User: The target is an MmcQ/YjbR family DNA-binding protein from Bacillota.

Target sequence: MTFQETISAYIQERYQITPDFPFKKHPDYLVFRHPRNAKWFALIMPLDAQLLGATENKQLTILTVKLAPELIALLKNQPGYFPAYHMNKEHWLSLSEEIPLSQVFSFIDESYQRSY

Starting nanobody, numbered sequentially: QVQLVESGGGLVQAGGTLKLSCAASGSISDFSYMAWYRQAPGKQRELVASILRDDRTLYADSVKGRFTISKDNAENTLYLRMNSLKPEDTAVYYCKAELATLTGRVDYWGQGTQVTVSS

Here is the predicted structure of the unmutated complex.
């Protein structure tokens, strides 16, 4: 299963939420939102790594989640993490599929709770 | 800048029907999400019904089966058809639209239309 499929399956099983595709010009970007208030808590975007500051011309699938600013400050310069792409960088953090799934799922759960 | 203007509210007897409209000043096909919210006196604003760009809908349990959300892209209008109205449906109803851009999410709200259901 791809990184996107794995995340989507986790969120469906845990929260019974399916994603929607709010970016008209980027139909492959997807968003998971709270049903009751429509707030976004997870975004999955296939991006050119150069848009994240990498020197290589490579496609990455990234997950962007809302986390505590203190945790973002600790993680944002570590391998596999990036300052949030287009989202508020103080409150959002982007990560790649090289991050262990157990951590990815924990961050999704924190983002869900912080966005509610 | 998008403006949303609600209409169609009013006074109706319990069991009656109303159809709310929300006219947008721009193309609603660009919105990722549109919704009706309501706020009764002394209560917090709550979701009534929503519709995504792909036409998936969601309804609050209290209105499921009685209310229908729809949109008309050609008329740039969102609708809420409300059947079997109850006094508990009395509230100001607000239209909401979401535009997703590369810089984030922009929400637009209408000013609301009053619905009053008498017993």
């Amino acid at each position: 299963m791809t990184f996107q499929e794995t995340i989507s399956a986790y969120i469906q099983e845990r929260y019974q939420i399916t994603p929607d595709f709010p970016f008209k010009k980027h139909p492959d970007y997807l968003v998971f939102r709270h049903p009751r208030n429509a707030k976004w808590f997870a975004l999955i975007m296939p991006l050119d790594a150069q848009l994240l500051g990498a020197t290589e011309n490579k496609q990455l699938t990234i997950l962007t989640v809302k986390l505590a600013p203190e945790l973002i400050a600790l993680l944002k310069n570590q391998p596999g993490y990036f300052p949030a792409y287009h989202m508020n960088k103080e409150h959002w953090l982007s990560l790649s599929e090289e991050i262990p799934l157990s951590q990815v799922f924990s961050f999704i759960d924190e983002s869900y709770q912080r966005s509610y | 800048q998008v403006q949303l203007v609600e209409s169609g509210g009013g006074l109706v007897q319990a069991g009656g029907t109303l159809k709310l409209s929300c006219a947008a000043s721009g193309s609603i096909s660009d919105f990722s999400y549109m919704a009706w919210y309501r706020q009764a006196p002394g209560k917090q604003r709550e979701l009534v019904a929503s519709i995504l760009r792909d036409d998936r809908t969601l309804y609050a349990d209290s209105v499921k089966g009685r209310f229908t959300i729809s949109k008309d892209n050609a008329e740039n209008t969102l609708y809420l058809r409300m059947n079997s109205l109850k006094p508990e449906d009395t509230a100001v109803y607000y239209c909401k639209a979401e535009l997703a851009t590369l810089t984030g999410r922009v929400d637009y709200w209408g000013q609301g239309t009053q619905v009053t259901v008498s017993s």

Every shift in binding here is a prediction, not a measurement, and so is every structure.

The binder's Leu52 rests against the target's Asp20, while its Arg53 hydrogen-bonds to the backbone of Phe21 and Pro22 and touches Lys24. Are Leu52→Arg and Arg53→His tolerated together without loss of affinity?

Expert: No, predicted affinity falls sharply, and the mutant has no reliable placement. Histidine may be too short to reach that backbone, but either edit could be responsible.

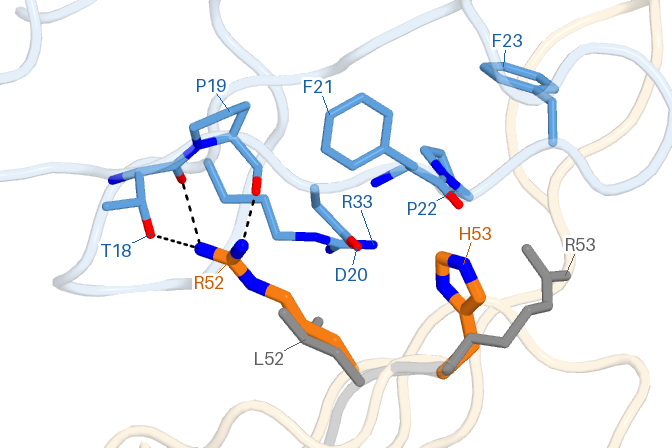
Leu52→Arg and Arg53→His near target Asp20, Phe21 and Pro22, with old side chains gray, new ones orange and target residues blue. Each close-up shows one of several predicted models, with close polar atoms joined by dashes; only those that persist from model to model count as bonds in the text.

User: The binder's Tyr33 touches the target's Arg33 and Ala38. How does binding shift, if at all, with Tyr33→Trp plus Leu52→Glu?

Expert: It shifts far downward in the prediction, leaving no dependable pose. Tryptophan may be too bulky, or glutamate may repel the target's Asp20.

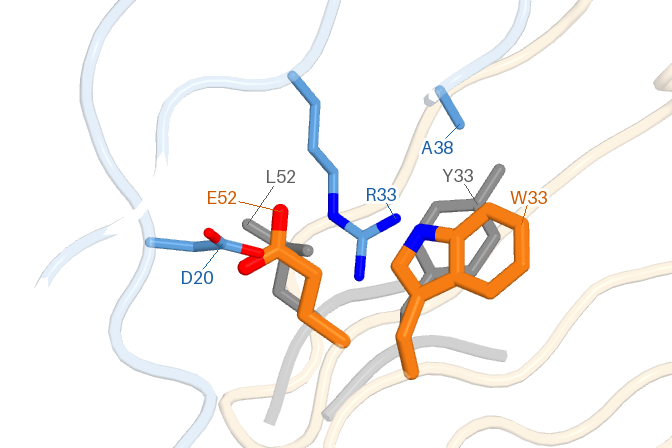
Tyr33→Trp and Leu52→Glu with target Asp20, Arg33 and Ala38.

User: The binder's Ala100 nestles among the target's Pro22, Phe23 and Trp40. Is binding gained or reduced with Ala100→Arg?

Expert: Greatly reduced, as modelled, with no convincing complex. A hydrophobic hollow that suits a methyl group probably cannot hold a long, charged side chain.

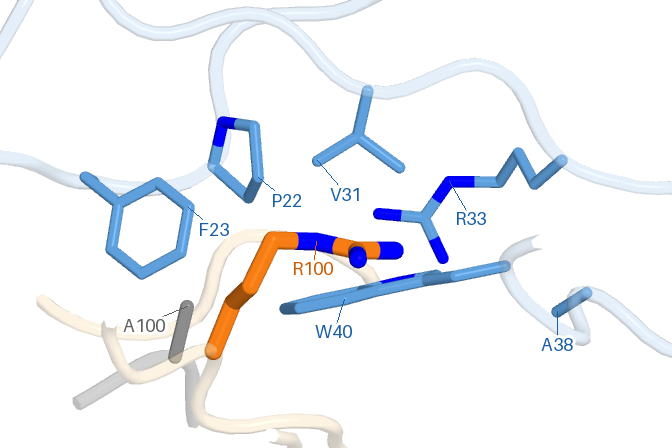
Ala100→Arg overlaid on the parent's pose, near target Pro22, Phe23 and Trp40.

User: The binder's Asp30 forms a salt bridge with the target's Lys24, and its Arg56 hydrogen-bonds to Thr18 and the Pro19 backbone. Are Asp30→Ser and Arg56→Trp tolerated?

Expert: No, much of the predicted affinity is lost, and the pose becomes uncertain. Serine lacks the charge and tryptophan lacks arginine's several hydrogen-bond donors, so both may contribute.

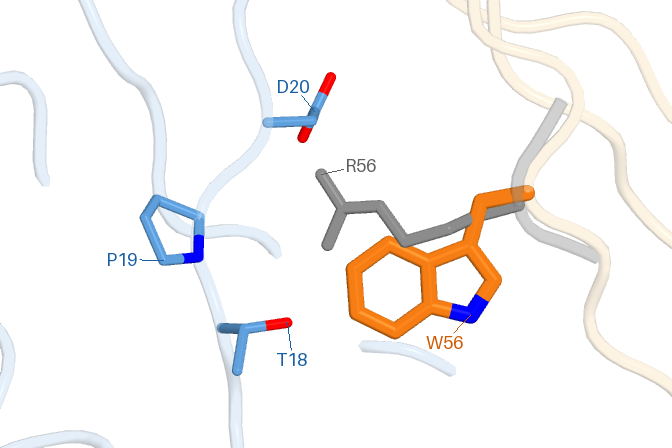
Arg56→Trp overlaid on the parent's pose, near target Thr18, Pro19 and Asp20.

User: Which way does binding shift with Tyr33→Leu, replacing the ring beside the target's Arg33 and Ala38?

Expert: Upward, in the prediction, so this becomes the parent. Leucine keeps the Arg33 contact but leaves Ala38, and the binder's Leu47 now meets the target's Asn37. A purely nonpolar side chain may fit better against the arginine's carbon chain.

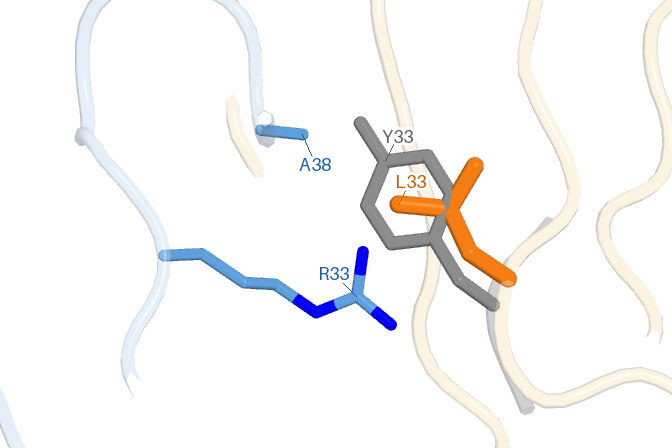
Tyr33→Leu beside target Arg33 and Ala38.

User: Is binding gained or reduced with Arg56→Val, at the residue hydrogen-bonded to the target's Thr18 and Pro19?

Expert: Sharply reduced, by prediction. Valine makes no lasting contact, the binder's Leu52 leaves the target's Arg33, and its Arg53 loses the bond to Phe21. Arg56 seems to steady the whole CDR2 loop on the target.

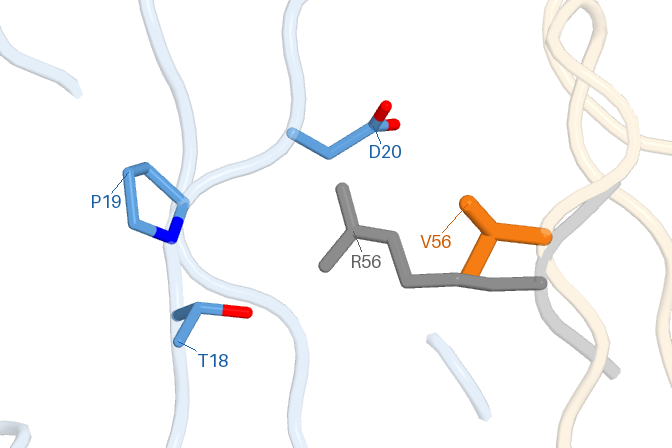
Arg56→Val near target Thr18, Pro19 and Asp20.

User: The binder's Glu98 makes a salt bridge with the target's Arg33 and touches Trp40. Is Glu98→Thr tolerated?

Expert: No, computed affinity drops steeply, and no trustworthy pose emerges. Threonine is short and neutral, so it probably leaves that arginine without its charge partner.

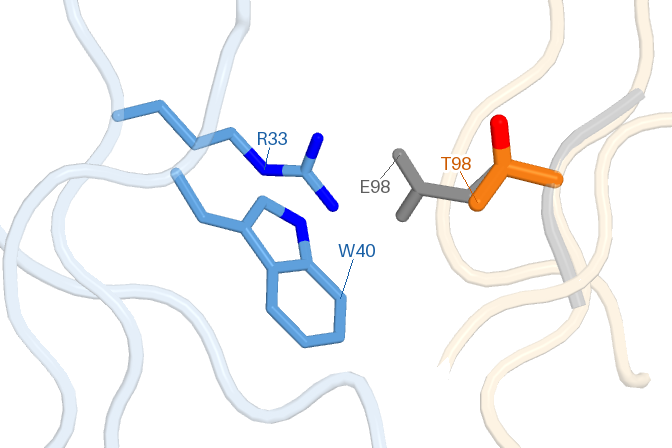
Glu98→Thr overlaid on the parent's pose, near target Arg33 and Trp40.

User: The binder's Leu52 now touches the target's Asp20 and Arg33. Can you tell me how binding shifts with Leu52→Tyr?

Expert: It is predicted to shift far downward. Tyrosine touches the same two residues, so the contacts don't explain the drop, though the larger ring may fit poorly.

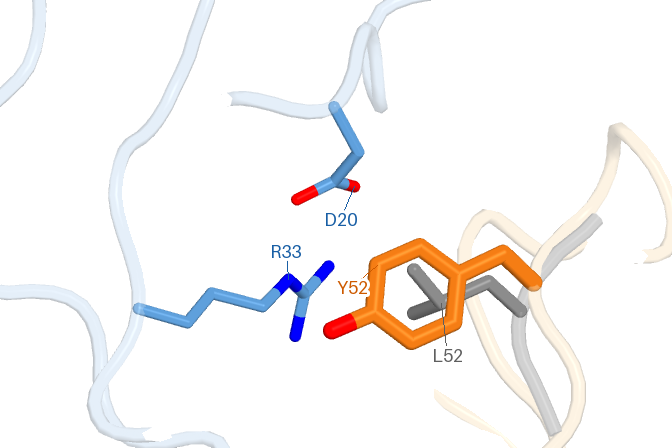
Leu52→Tyr with target Asp20 and Arg33.

User: The binder's Ser32 lies against the target's Pro22, where Arg53 also bonds. Is binding gained or reduced with Ser32→Lys and Arg53→His?

Expert: Heavily reduced in the model, with no settled pose. Lysine may crowd the proline, but histidine was also in another mutant that lost its pose, so the cause is unclear.

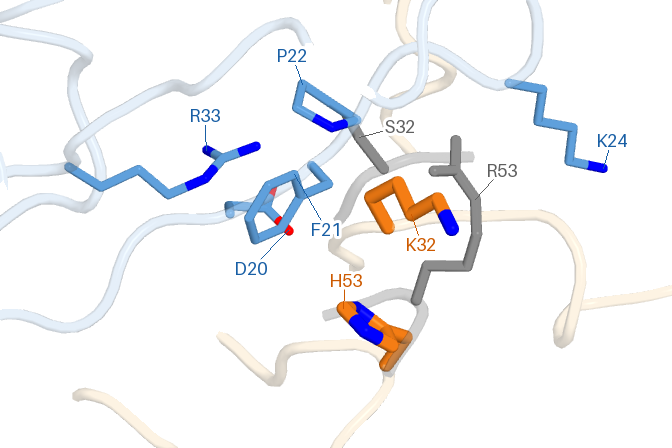
Ser32→Lys and Arg53→His near target Phe21, Pro22 and Lys24.

User: Is Arg53→Ser tolerated alone, given that arginine's contacts with the target's Phe21, Pro22 and Lys24?

Expert: No, predicted affinity declines. Serine holds no consistent contact, presumably because it is too short to reach that loop.

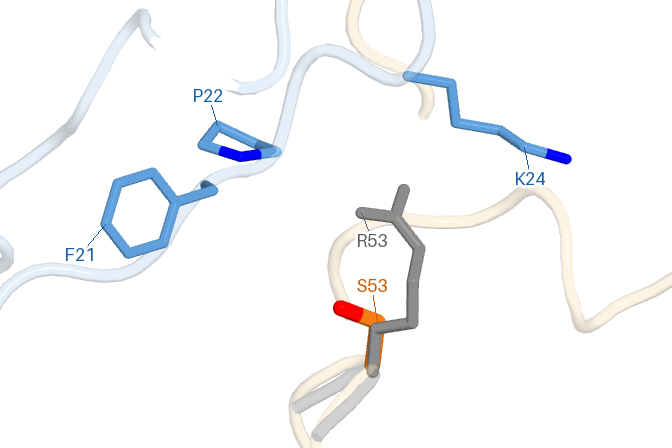
Arg53→Ser near target Phe21, Pro22 and Lys24.

User: Does binding shift with Ser32→Ala, next to the target's Pro22?

Expert: It stays about level in the prediction, and the parent is kept. Alanine touches Pro22 too, suggesting that the hydroxyl adds little.

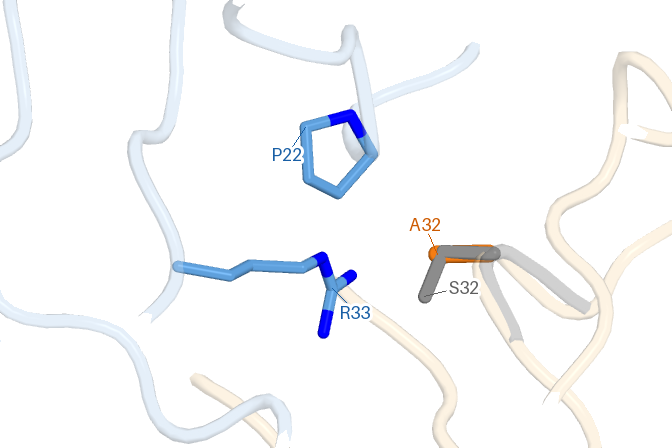
Ser32→Ala with target Pro22 and Arg33.

User: The binder's Leu33 touches the target's Arg33, and its Arg105 lies against Trp40. Is binding gained or reduced with Leu33→Phe and Arg105→Pro?

Expert: Gained, as computed, and both edits carry forward. Phenylalanine touches Arg33 and regains Ala38, while proline stays against Trp40. The binder's Leu102 gives up a backbone hydrogen bond to the target's His86 but adds Phe23 and Tyr29, and its Thr103 meets His86. The broader packing probably helps, though neither edit can be credited alone.

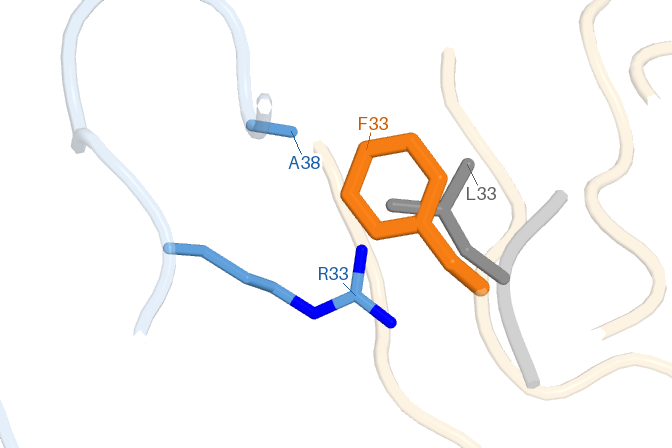
Leu33→Phe beside target Arg33 and Ala38.

User: Are Asp30→Glu and Ser32→Met tolerated, at the residues facing the target's Lys24 and Pro22?

Expert: No, predicted affinity falls a long way. Both contacts persist, salt bridge included, but the binder's Arg53 loses its bond to Pro22 and its Glu98 slips off Trp40. The longer side chains may push the binder out of position.

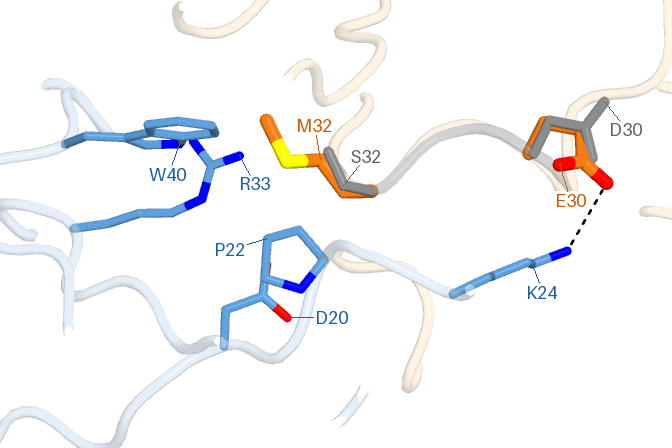
Asp30→Glu and Ser32→Met near target Pro22, Lys24 and Trp40.

User: The binder's Thr101 only grazes the target's Phe23 and Trp40, while its Pro105 rests against Trp40. How does binding shift with Thr101→Lys and Pro105→Gln?

Expert: Upward, by prediction, making this the new parent. Lysine stays peripheral, whereas glutamine hydrogen-bonds to the backbone of the target's Ala38 and Trp40 and lies along Lys39 and Trp40. Those bonds plausibly outweigh the lost contacts of the binder's Leu47 with Asn37 and Glu98 with Trp40, although lysine's share is unknown.

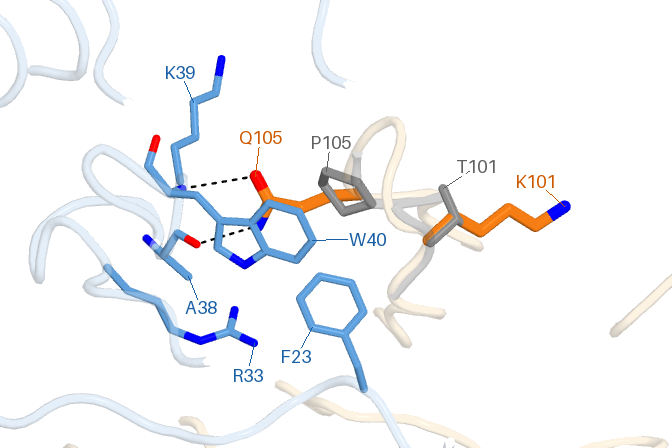
Thr101→Lys and Pro105→Gln with target Phe23, Ala38, Lys39 and Trp40.

User: The binder's Lys101 skims the target's Phe23 and Trp40, and its Thr103 touches His86. Is binding gained or reduced with Lys101→Ile and Thr103→Tyr?

Expert: Much reduced, in the model. Both new residues make only faint contact, and the binder's Leu102 leaves the target's Phe23, His26 and Tyr29. New hydrogen bonds from the binder's Glu98 to Trp40 and Gly104 to His86 apparently cannot replace that aromatic packing.

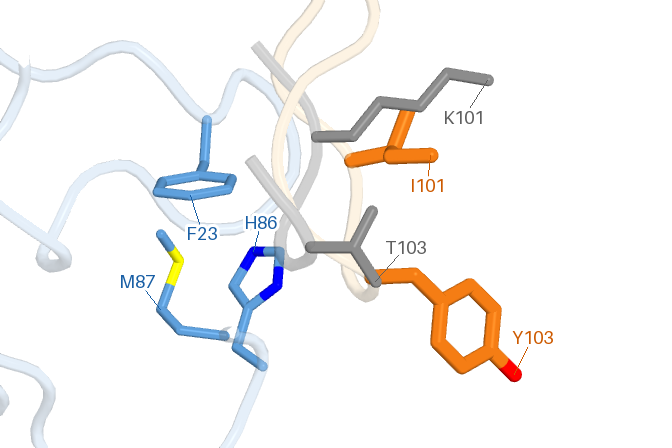
Lys101→Ile and Thr103→Tyr near target Phe23, His86 and Met87.

User: The binder's Phe33 touches the target's Arg33 and Ala38, and its Arg53 reaches Phe21, Pro22 and Lys24. Are Phe33→Ile and Arg53→Met tolerated?

Expert: Yes, with predicted affinity about unchanged, so the parent stays. Isoleucine keeps only Arg33, methionine keeps only Lys24, and the binder's Leu52 leaves Arg33. Since serine at 53 scores as a loss, length may matter more there than hydrogen bonding, unless isoleucine is compensating.

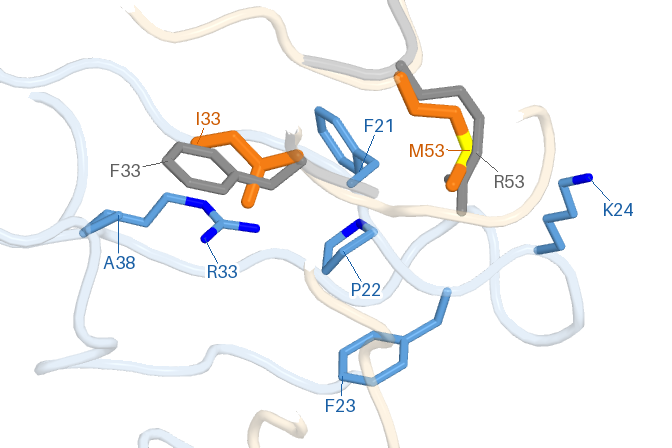
Phe33→Ile and Arg53→Met with target Pro22, Lys24, Arg33 and Ala38.

User: The binder's Thr103 touches the target's His86, and its Gln105 bonds to Ala38 and Trp40. What shift comes with Thr103→Ser and Gln105→Trp?

Expert: A large downward one is predicted. Serine hardly reaches His86, and tryptophan lies against the target's Met87 instead. Losing glutamine's bonds probably costs more than is recovered by the binder's Leu47 touching Asn37 and Leu102 bonding to His86 again.

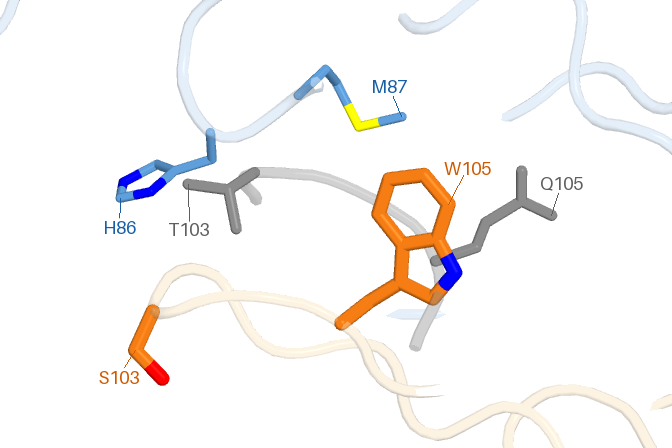
Thr103→Ser and Gln105→Trp near target His86 and Met87, with the parent overlaid on the new pose.

User: The binder's Asp30 pairs with the target's Lys24, and its Gly104 brushes Trp40 and Met87. Is binding gained or reduced with Asp30→Thr and Gly104→Leu?

Expert: Strongly reduced, as computed. The salt bridge disappears, leucine scarcely meets His86, and the binder's Gln105 loses both backbone bonds, though its Leu47 contact and Leu102 bond return. The missing charge, a reshaped CDR3, or both could be the cause.

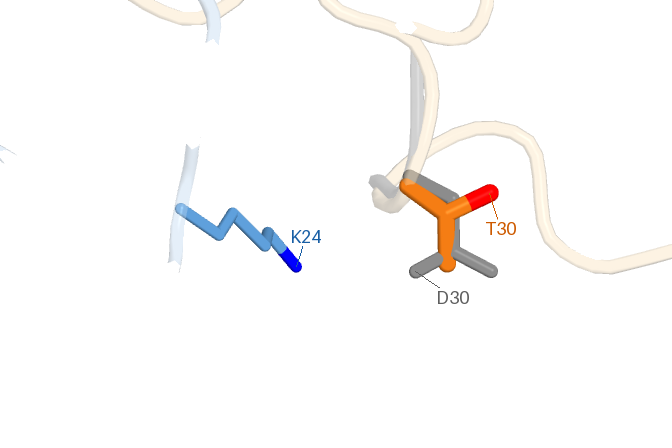
Asp30→Thr beside target Lys24.

User: Are Arg53→Ser and Gly104→Glu tolerated, with the arginine at the target's Phe21, Pro22 and Lys24, and the glycine near Trp40 and Met87?

Expert: No, predicted affinity drops greatly. Serine again finds no stable partner, and glutamate remains marginal. The loss is larger than with serine alone in an earlier parent, hinting that the loop needs glycine's flexibility.

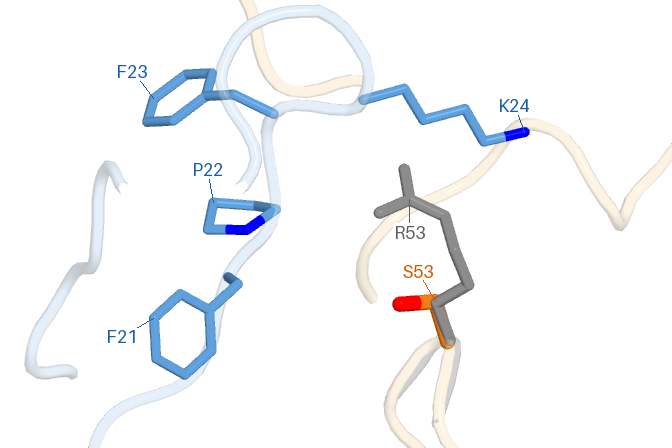
Arg53→Ser near target Phe21, Pro22 and Lys24.

User: Which design comes out best overall?

Expert: The one carrying Tyr33→Phe, Thr101→Lys and Arg105→Gln. It is predicted to bind far better than the starting nanobody, with a confidently modelled interface.

Its sequence: QVQLVESGGGLVQAGGTLKLSCAASGSISDFSFMAWYRQAPGKQRELVASILRDDRTLYADSVKGRFTISKDNAENTLYLRMNSLKPEDTAVYYCKAELAKLTGQVDYWGQGTQVTVSS

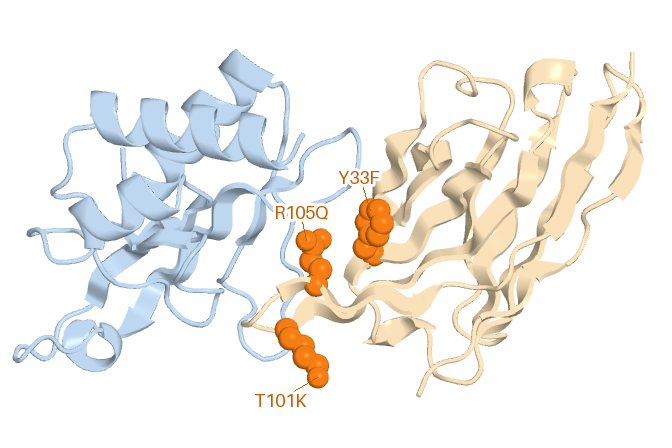
The final complex, with the target pale blue, the binder pale orange and side chains that differ from the start as orange spheres.

User: What does this target want from a binder?

Expert: The predictions favor two acidic anchors, Asp30 for the target's Lys24 and Glu98 for its Arg33. Along the target's loop from Thr18 to Lys24, they favor arginine at binder position 56, a long side chain at 53, leucine at 52, and serine or alanine at 32.

Binder position 33 suits a hydrophobic residue such as phenylalanine or leucine against the target's Arg33. In CDR3, the predictions favor a small Ala100 among the target's Pro22, Phe23 and Trp40, Leu102 against Phe23, His26, Tyr29 and His86, Thr103 beside His86, and Gln105 bonding to the backbone of Ala38 and Trp40.

They argue against removing either acidic charge, shortening 53 or 56, or putting arginine at 100 or tyrosine at 52. Larger residues at 32 and 104 also look risky, though that evidence comes only from paired edits.